Designing a minibinder for a Paracoccus TfoX N-terminal domain-containing protein

The target, from a Paracoccus TfoX N-terminal domain-containing protein: MARDARLEGAMRRDLGALPGLTERPMFGGLCFLLNRHMLCAIRQEGAMVRVGPARQAKVLAMTDVAPMIHQGRPSAGRVWLAGDSLSDDKTRARLAARAPETVRALPPKE

The starting binder, 71 residues long: SRRLRRKMKRKLMKYQRKRYKELIKKNGRKPTEDELYAVADEFLGMGDYSEFDSEDLVDITEEVVDYFKSL

In silico complex, binder last:
Amino acid sequence: MARDARLEGAMRRDLGALPGLTERPMFGGLCFLLNRHMLCAIRQEGAMVRVGPARQAKVLAMTDVAPMIHQGRPSAGRVWLAGDSLSDDKTRARLAARAPETVRALPPKE
Amino acid sequence: SRRLRRKMKRKLMKYQRKRYKELIKKNGRKPTEDELYAVADEFLGMGDYSEFDSEDLVDITEEVVDYFKSL
Repeated sequence: MARDARLEGAMRRDLGALPGLTERPMFGGLCFLLNRHMLCAIRQEGAMVRVGPARQAKVLAMTDVAPMIHQGRPSAGRVWLAGDSLSDDKTRARLAARAPETVRALPPKE
Repeated sequence: SRRLRRKMKRKLMKYQRKRYKELIKKNGRKPTEDELYAVADEFLGMGDYSEFDSEDLVDITEEVVDYFKSL
């Protein structure tokens, strides 16, 4: 398990006090969820962030943002940010702003 | 599919029940919420669940953890 409290704390600060935000240890790190939908998962080596299919191309144009690969293919609507780039306050803040927008548009879970 | 999801949930439930008892024996108290999630993550790391969408894995994990939190 490659938890990184500093990166988790930075993301927590950027997400702020969103109603319905929860944190769970998942995916070998710390998963942030909004209304039980996954927003992002933070590990020492980096983060997967949900930006949604509509915004994915624009987000991938940002420096140091890469596709999230699943079964050898890009996972739709998800991006990867390496740990050093996750430490960059500007890139992290931009991703933290976009993830809640996408997740709030999803049907509510229970 | 729903059938595959149910099969996985049953497997995780079985694993979680075993580890729940082990944690009580080891620590002398009910497992914390974080410990319950960590156990589920152990299970998911032991096999190839790459065919599941990450939202399904989240849902299954939360359902199982919710059950053991209620005990």

The target site spans strands and loops. It includes nonpolar Met26, Phe27 and Leu33, basic Arg24, Arg36, Arg50 and Arg78, and a loop carrying His70, Gln71 and Arg73. All structures and binding effects here are computed, and only experiments could confirm them.

Each variant is made from, and compared with, the best design so far, called the reference. Mutations are always in the binder, and the partners a binder residue touches always belong to the target.

Problem. The starting binder has no reliably modelled position on the target, so the partners of its Glu62, in helix 3, are unknown. What does E62L do?

Solution. Predicted affinity rises, and this variant becomes the reference. Leu62 rests against Met26 and Arg36, suggesting that this spot suits a nonpolar side chain better than a carboxylate.

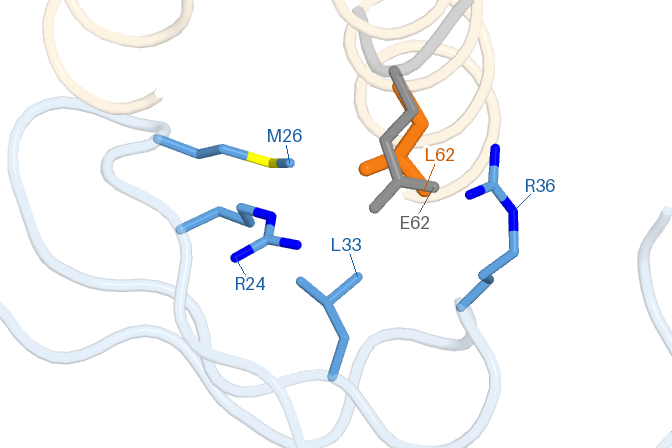
E62L beside target Arg24, Met26, Leu33 and Arg36, with the old side chain gray, the new one orange and target residues blue. Each close-up shows one of several predicted models, with close polar atoms joined by dashes; some don't hold up in repeat predictions, and the text doesn't count them.

Problem. In binder helix 2, Asp41 lies against Met26 and Phe27 and hydrogen-bonds to the backbone of Phe27 and Gly28. Binder loop residue Asp53 forms a salt bridge with Arg78. How does D41Q+D53S fare?

Solution. Predicted affinity falls. Gln41 only grazes Pro25 and Met26, and Ser53 hardly reaches His70 and Arg78. Losing either the backbone bonds or the charge pair could be responsible.

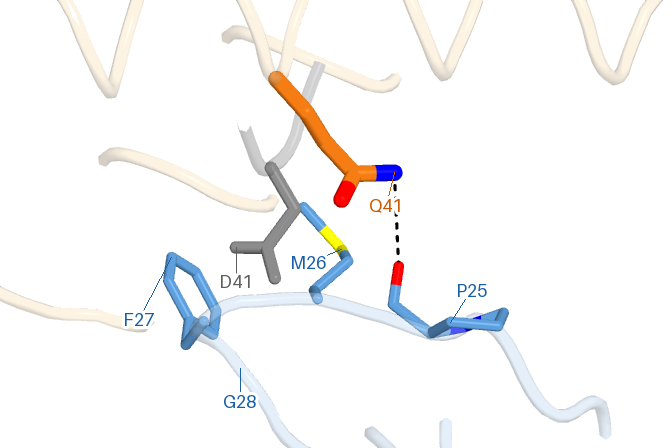
D41Q with target Pro25, Met26, Phe27 and Gly28.

Problem. In the binder loop, Glu51 brushes His70 and Gln71, while Phe52 brushes His70. What follows from E51H+F52Y?

Solution. Predicted affinity holds about level, and the reference stays. His51 and Tyr52 keep the same faint contacts, probably too marginal here to matter.

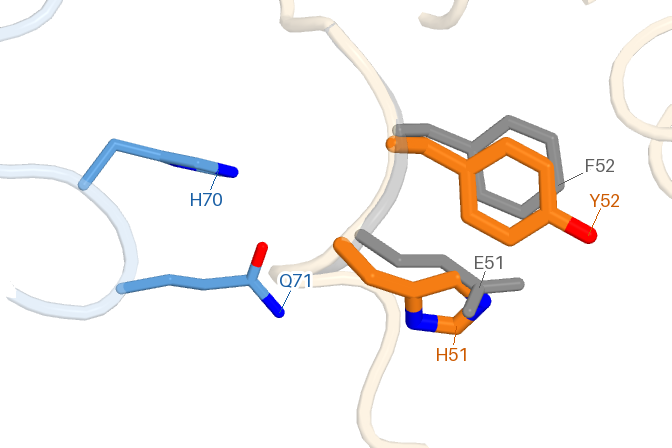
E51H+F52Y near target His70 and Gln71.

Problem. In binder helix 3, Glu55 hydrogen-bonds to His37 and forms salt bridges with Arg50 and Lys109, while Glu63 scarcely meets Arg36. What happens when E55D+E63D shortens both acids?

Solution. The pair raises predicted affinity and is carried forward. Asp55 now bridges Arg50 and Arg78, and Asp63 pairs with Arg36. The shorter side chains seem to position their charges better, though neither mutation is tested alone.

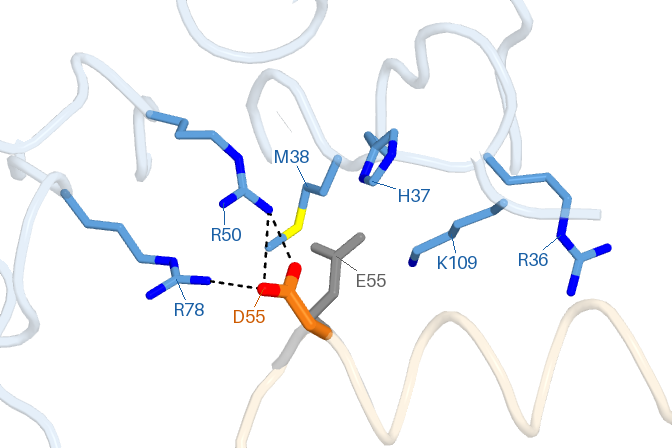
E55D among target Arg36, His37, Met38, Arg50, Arg78 and Lys109.

Problem. Binder Phe52 skims His70, and Thr61 in helix 3 sits against Met26. What should we expect from F52L+T61M?

Solution. Predicted affinity rises, so both mutations join the reference. Leu52 has no lasting partner, while Met61 reaches both Met26 and Phe27. Its longer nonpolar chain may cover this patch better, but other contacts shift too: binder Leu44 meets Phe27 as binder Leu57 leaves it.

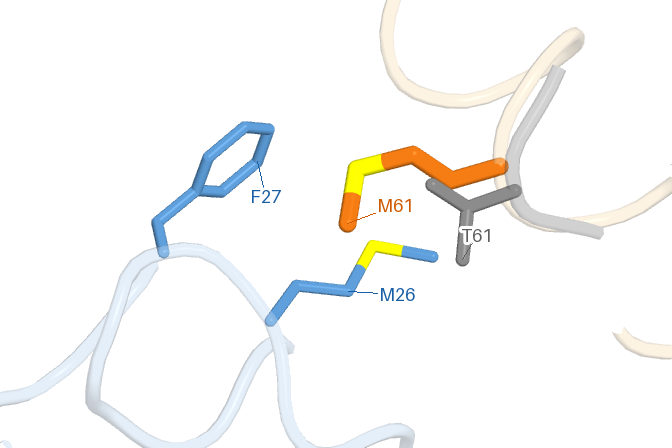
T61M with target Met26 and Phe27.

Problem. Neither Gly47 nor Tyr49 in the binder loop keeps a steady hold on the target. What does G47E+Y49T change?

Solution. Predicted affinity rises sharply, giving a new reference. The Glu47 backbone hydrogen-bonds to Gln71, and Thr49 bonds to His70 and Gln71 through both backbone and side chain. Elsewhere, binder Ser54 settles against Met48 and Asp55 bonds to the Met38 backbone. Together, the mutations probably let the binder loop lie along the target loop.

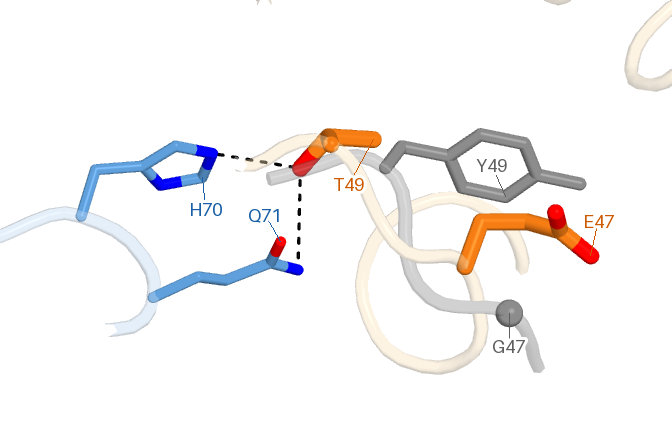
G47E+Y49T beside target His70 and Gln71.

Problem. Binder Leu52 now grazes His70, while Ser54 in helix 3 touches Met48 and hydrogen-bonds to Arg78. Where does L52A+S54N lead?

Solution. It lowers predicted affinity. Ala52 has no stable contact, and Asn54 keeps Arg78 but leaves Met48. Neighbouring binder Asp55 loses its bond to Met38, so the larger asparagine may disturb the local fit, although Ala52 could contribute.

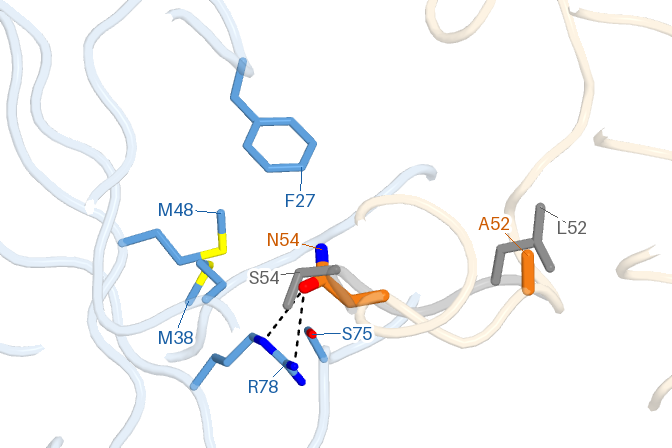
L52A+S54N with target Phe27, Met38, Met48, Ser75 and Arg78.

Problem. Binder Val58 nestles against Met26, Phe27 and Leu33. One helical turn along, Leu62 meets Arg24, Met26, Leu33 and Arg36. What comes of V58L+L62G?

Solution. Predicted affinity falls steeply. Leu58 trades Phe27 for Met38, and Gly62 retains only a trace of contact with Arg36. Glycine likely leaves a gap and may loosen the helix, but the share due to Leu58 is unknown.

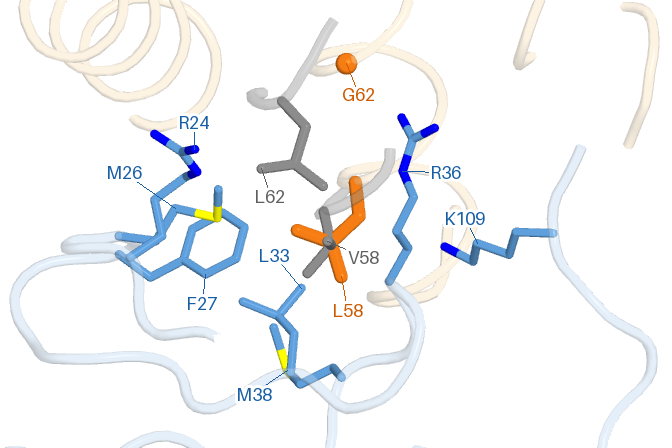
V58L+L62G among target Arg24, Met26, Phe27, Leu33, Arg36 and Met38.

Problem. Binder Glu51 now forms a salt bridge with Arg73, as Asp63 does with Arg36. How do the aromatic rings of E51W+D63Y compare?

Solution. Predicted affinity drops. Neither Trp51 nor Tyr63 finds a steady partner, so the variant apparently gives up charge pairing for little return.

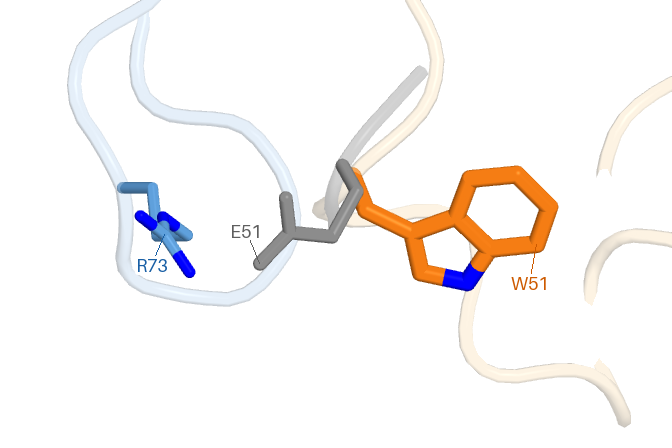
E51W beside target Arg73.

Problem. Binder Leu62 touches nonpolar Met26 and Leu33, but also positively charged Arg24 and Arg36. What is the effect of L62D?

Solution. The fall in predicted affinity is large. Asp62 forms a salt bridge with Arg24, but leucine's packing disappears. Binder Glu33 loses its own bridge to Arg24, and Thr49 loses its backbone bonds to His70 and Gln71. Nonpolar bulk seems worth more here than a complementary charge.

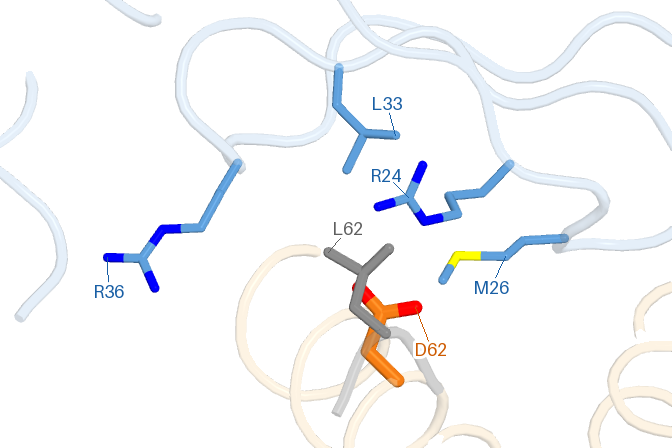
L62D with target Arg24, Met26, Leu33 and Arg36.

Problem. Binder loop residue Ser50 bonds through its backbone to Gln71 and leans on Arg73, while Met61 covers Met26 and Phe27. What about S50T+M61L?

Solution. Predicted affinity falls. Thr50 keeps the backbone bond but leans on Gln71 instead, and Leu61 keeps methionine's partners. Binder Asp41 loses Met26 and Asp55 its bond to Met38, yet these shifts offer no clear explanation.

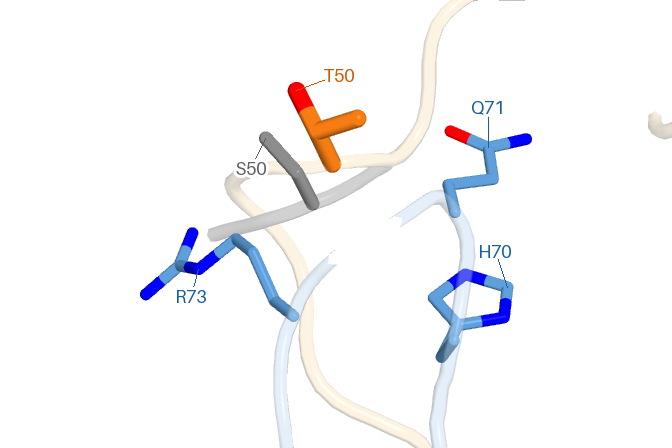
S50T near target His70, Gln71 and Arg73.

Problem. Binder Ser54 contacts Met48 and Arg78. Next to it, Asp55 bridges Arg50 and Arg78 and hydrogen-bonds to His37 and the Met38 backbone. How does S54W+D55L perform?

Solution. Predicted affinity plunges, and the binder can no longer be placed with confidence. No contacts are available to explain this, but crowding by tryptophan and loss of the acid are both plausible causes.

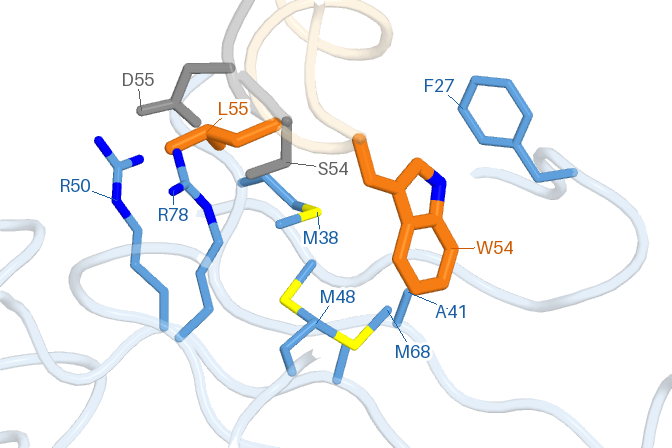
S54W+D55L with target Phe27, Met38, Met48, Arg50 and Arg78.

Problem. Suppose only binder Asp55 changes, with its links to His37, Met38, Arg50 and Arg78. What does D55S do?

Solution. Predicted affinity declines. Ser55 makes only glancing contact with Arg78 and Lys109, and binder Val58 and Leu62 both lose Leu33. A neutral hydroxyl apparently cannot replace a carboxylate among these arginines.

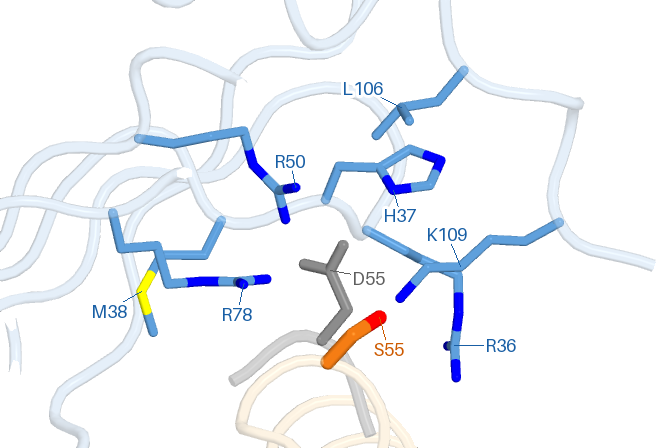
D55S among target His37, Met38, Arg50, Arg78 and Lys109.

Problem. Asp34 in binder helix 2 just reaches Pro25, while Asp55 holds the same polar network. What results from D34I+D55S?

Solution. Against the reference, predicted affinity falls. Ile34 presses against Pro25 and Ser55 hydrogen-bonds to Lys109, but these gains seem too small to repay the loss of Asp55.

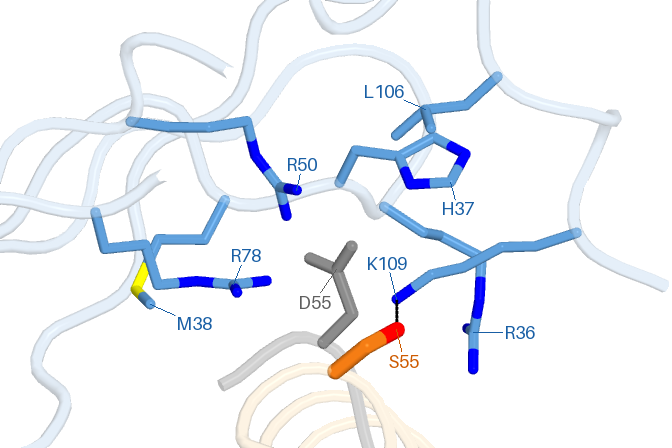
D55S, from D34I+D55S, with target His37, Met38, Arg50, Arg78 and Lys109.

Problem. Tyr37 in binder helix 2 lies across Arg24, Pro25 and Met26, and Asp63 pairs with Arg36. What do you expect of Y37H+D63E?

Solution. Predicted affinity falls heavily. The binder's new His37 keeps Pro25 and Met26 and bonds to the Pro25 backbone, but loses Arg24. Glu63 hardly engages Arg36. Both the smaller ring and the broken salt bridge may contribute.

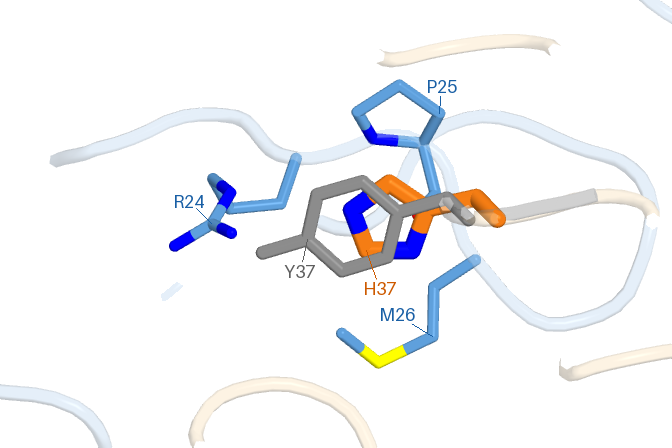
Y37H beside target Arg24, Pro25 and Met26.

Problem. Binder Asp34 has only its light touch on Pro25, while Tyr37 spans Arg24 through Met26. How does D34G+Y37H turn out?

Solution. Again, predicted affinity drops sharply. Gly34 stays marginal, and binder His37 bonds to Pro25 while missing Arg24. The shared mutation suggests that tyrosine's broader ring matters, though Y37H is never isolated and glycine could weaken helix 2.

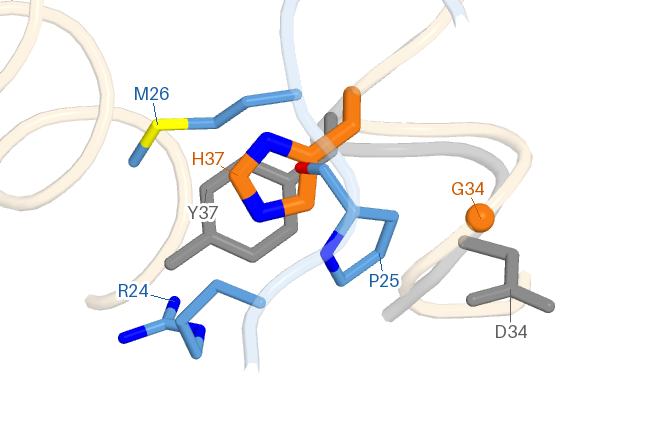
D34G+Y37H with target Arg24, Pro25 and Met26.

Problem. Binder Asp55 engages His37, Met38, Arg50 and Arg78, and Met61 rests on Met26 and Phe27. What happens with D55T+M61F?

Solution. A steep fall in predicted affinity follows. Thr55 manages only a hydrogen bond to Arg78, and Phe61 touches Met26 without Phe27. Binder Glu47 and Thr49 also lose bonds to Gln71 and His70, respectively. The missing charge probably hurts, and the rigid ring may add a poor fit.

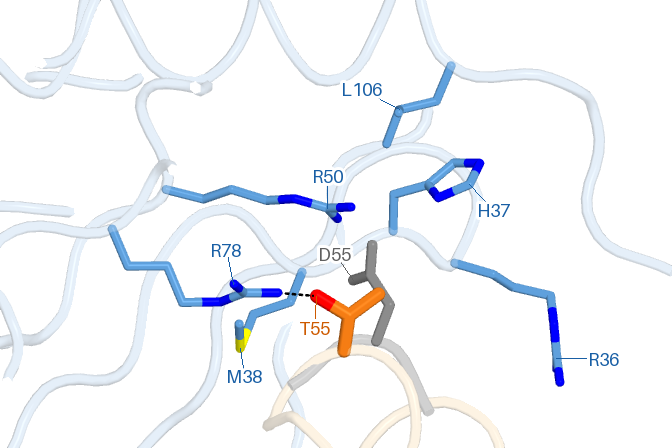
D55T among target Arg36, His37, Met38, Arg50 and Arg78.

Problem. Binder Asp53 now only skims Arg78, while Leu62 sits among Arg24, Met26, Leu33 and Arg36. What does D53I+L62W bring?

Solution. Predicted affinity falls. Ile53 has no persistent partner, whereas Trp62 keeps all of leucine's and adds Thr22. The contacts do not readily explain the result, although tryptophan may fit awkwardly or the charge of Asp53 may help from a distance.

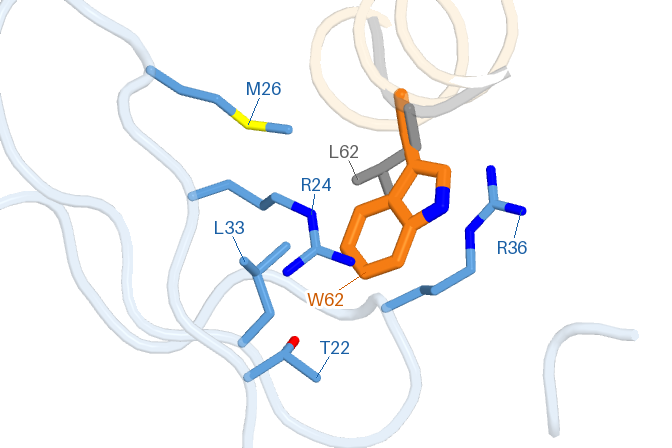
L62W with target Thr22, Arg24, Met26, Leu33 and Arg36.

The best design overall carries G47E+Y49T+F52L+E55D+T61M+E62L+E63D. Its predicted affinity is far above that of the start, and its interface is modelled with confidence.

Its sequence: SRRLRRKMKRKLMKYQRKRYKELIKKNGRKPTEDELYAVADEFLGMEDTSELDSDDLVDIMLDVVDYFKSL

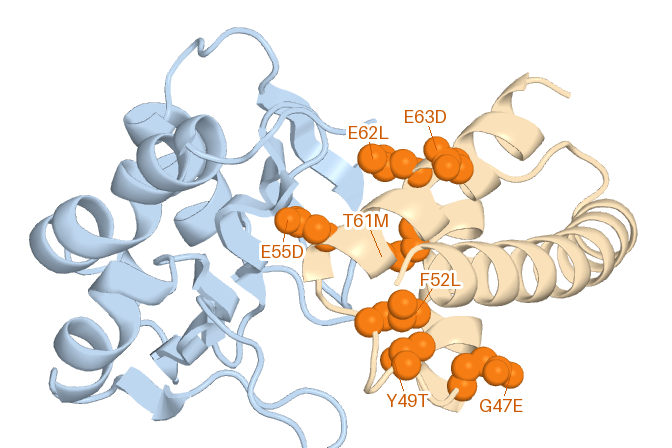
The final complex, with the target pale blue, the binder pale orange and side chains that differ from the start as orange spheres.

What, then, does this target want? The predictions favor a nonpolar face on binder helix 3, with Val58, Met61 and Leu62 covering target Met26, Phe27 and Leu33. Beside it they favor a small Ser54 and a short acid, Asp55, that meets target Arg50 and Arg78. Binder Glu51 and Asp63 add salt bridges to Arg73 and Arg36.

On helix 2, the favored design lays the broad ring of Tyr37 over target Arg24 through Met26 and points Asp41 at the backbone of Phe27 and Gly28. In the binder loop, Glu47 and Thr49 together supply hydrogen bonds to target His70 and Gln71.

The predictions most directly disfavor an acid at binder position 62 and loss of the acid at 55. Paired mutations also caution against glycine or tryptophan at 62, histidine at 37, extra bulk at 54, and aromatic rings in place of the acids at 51 and 63.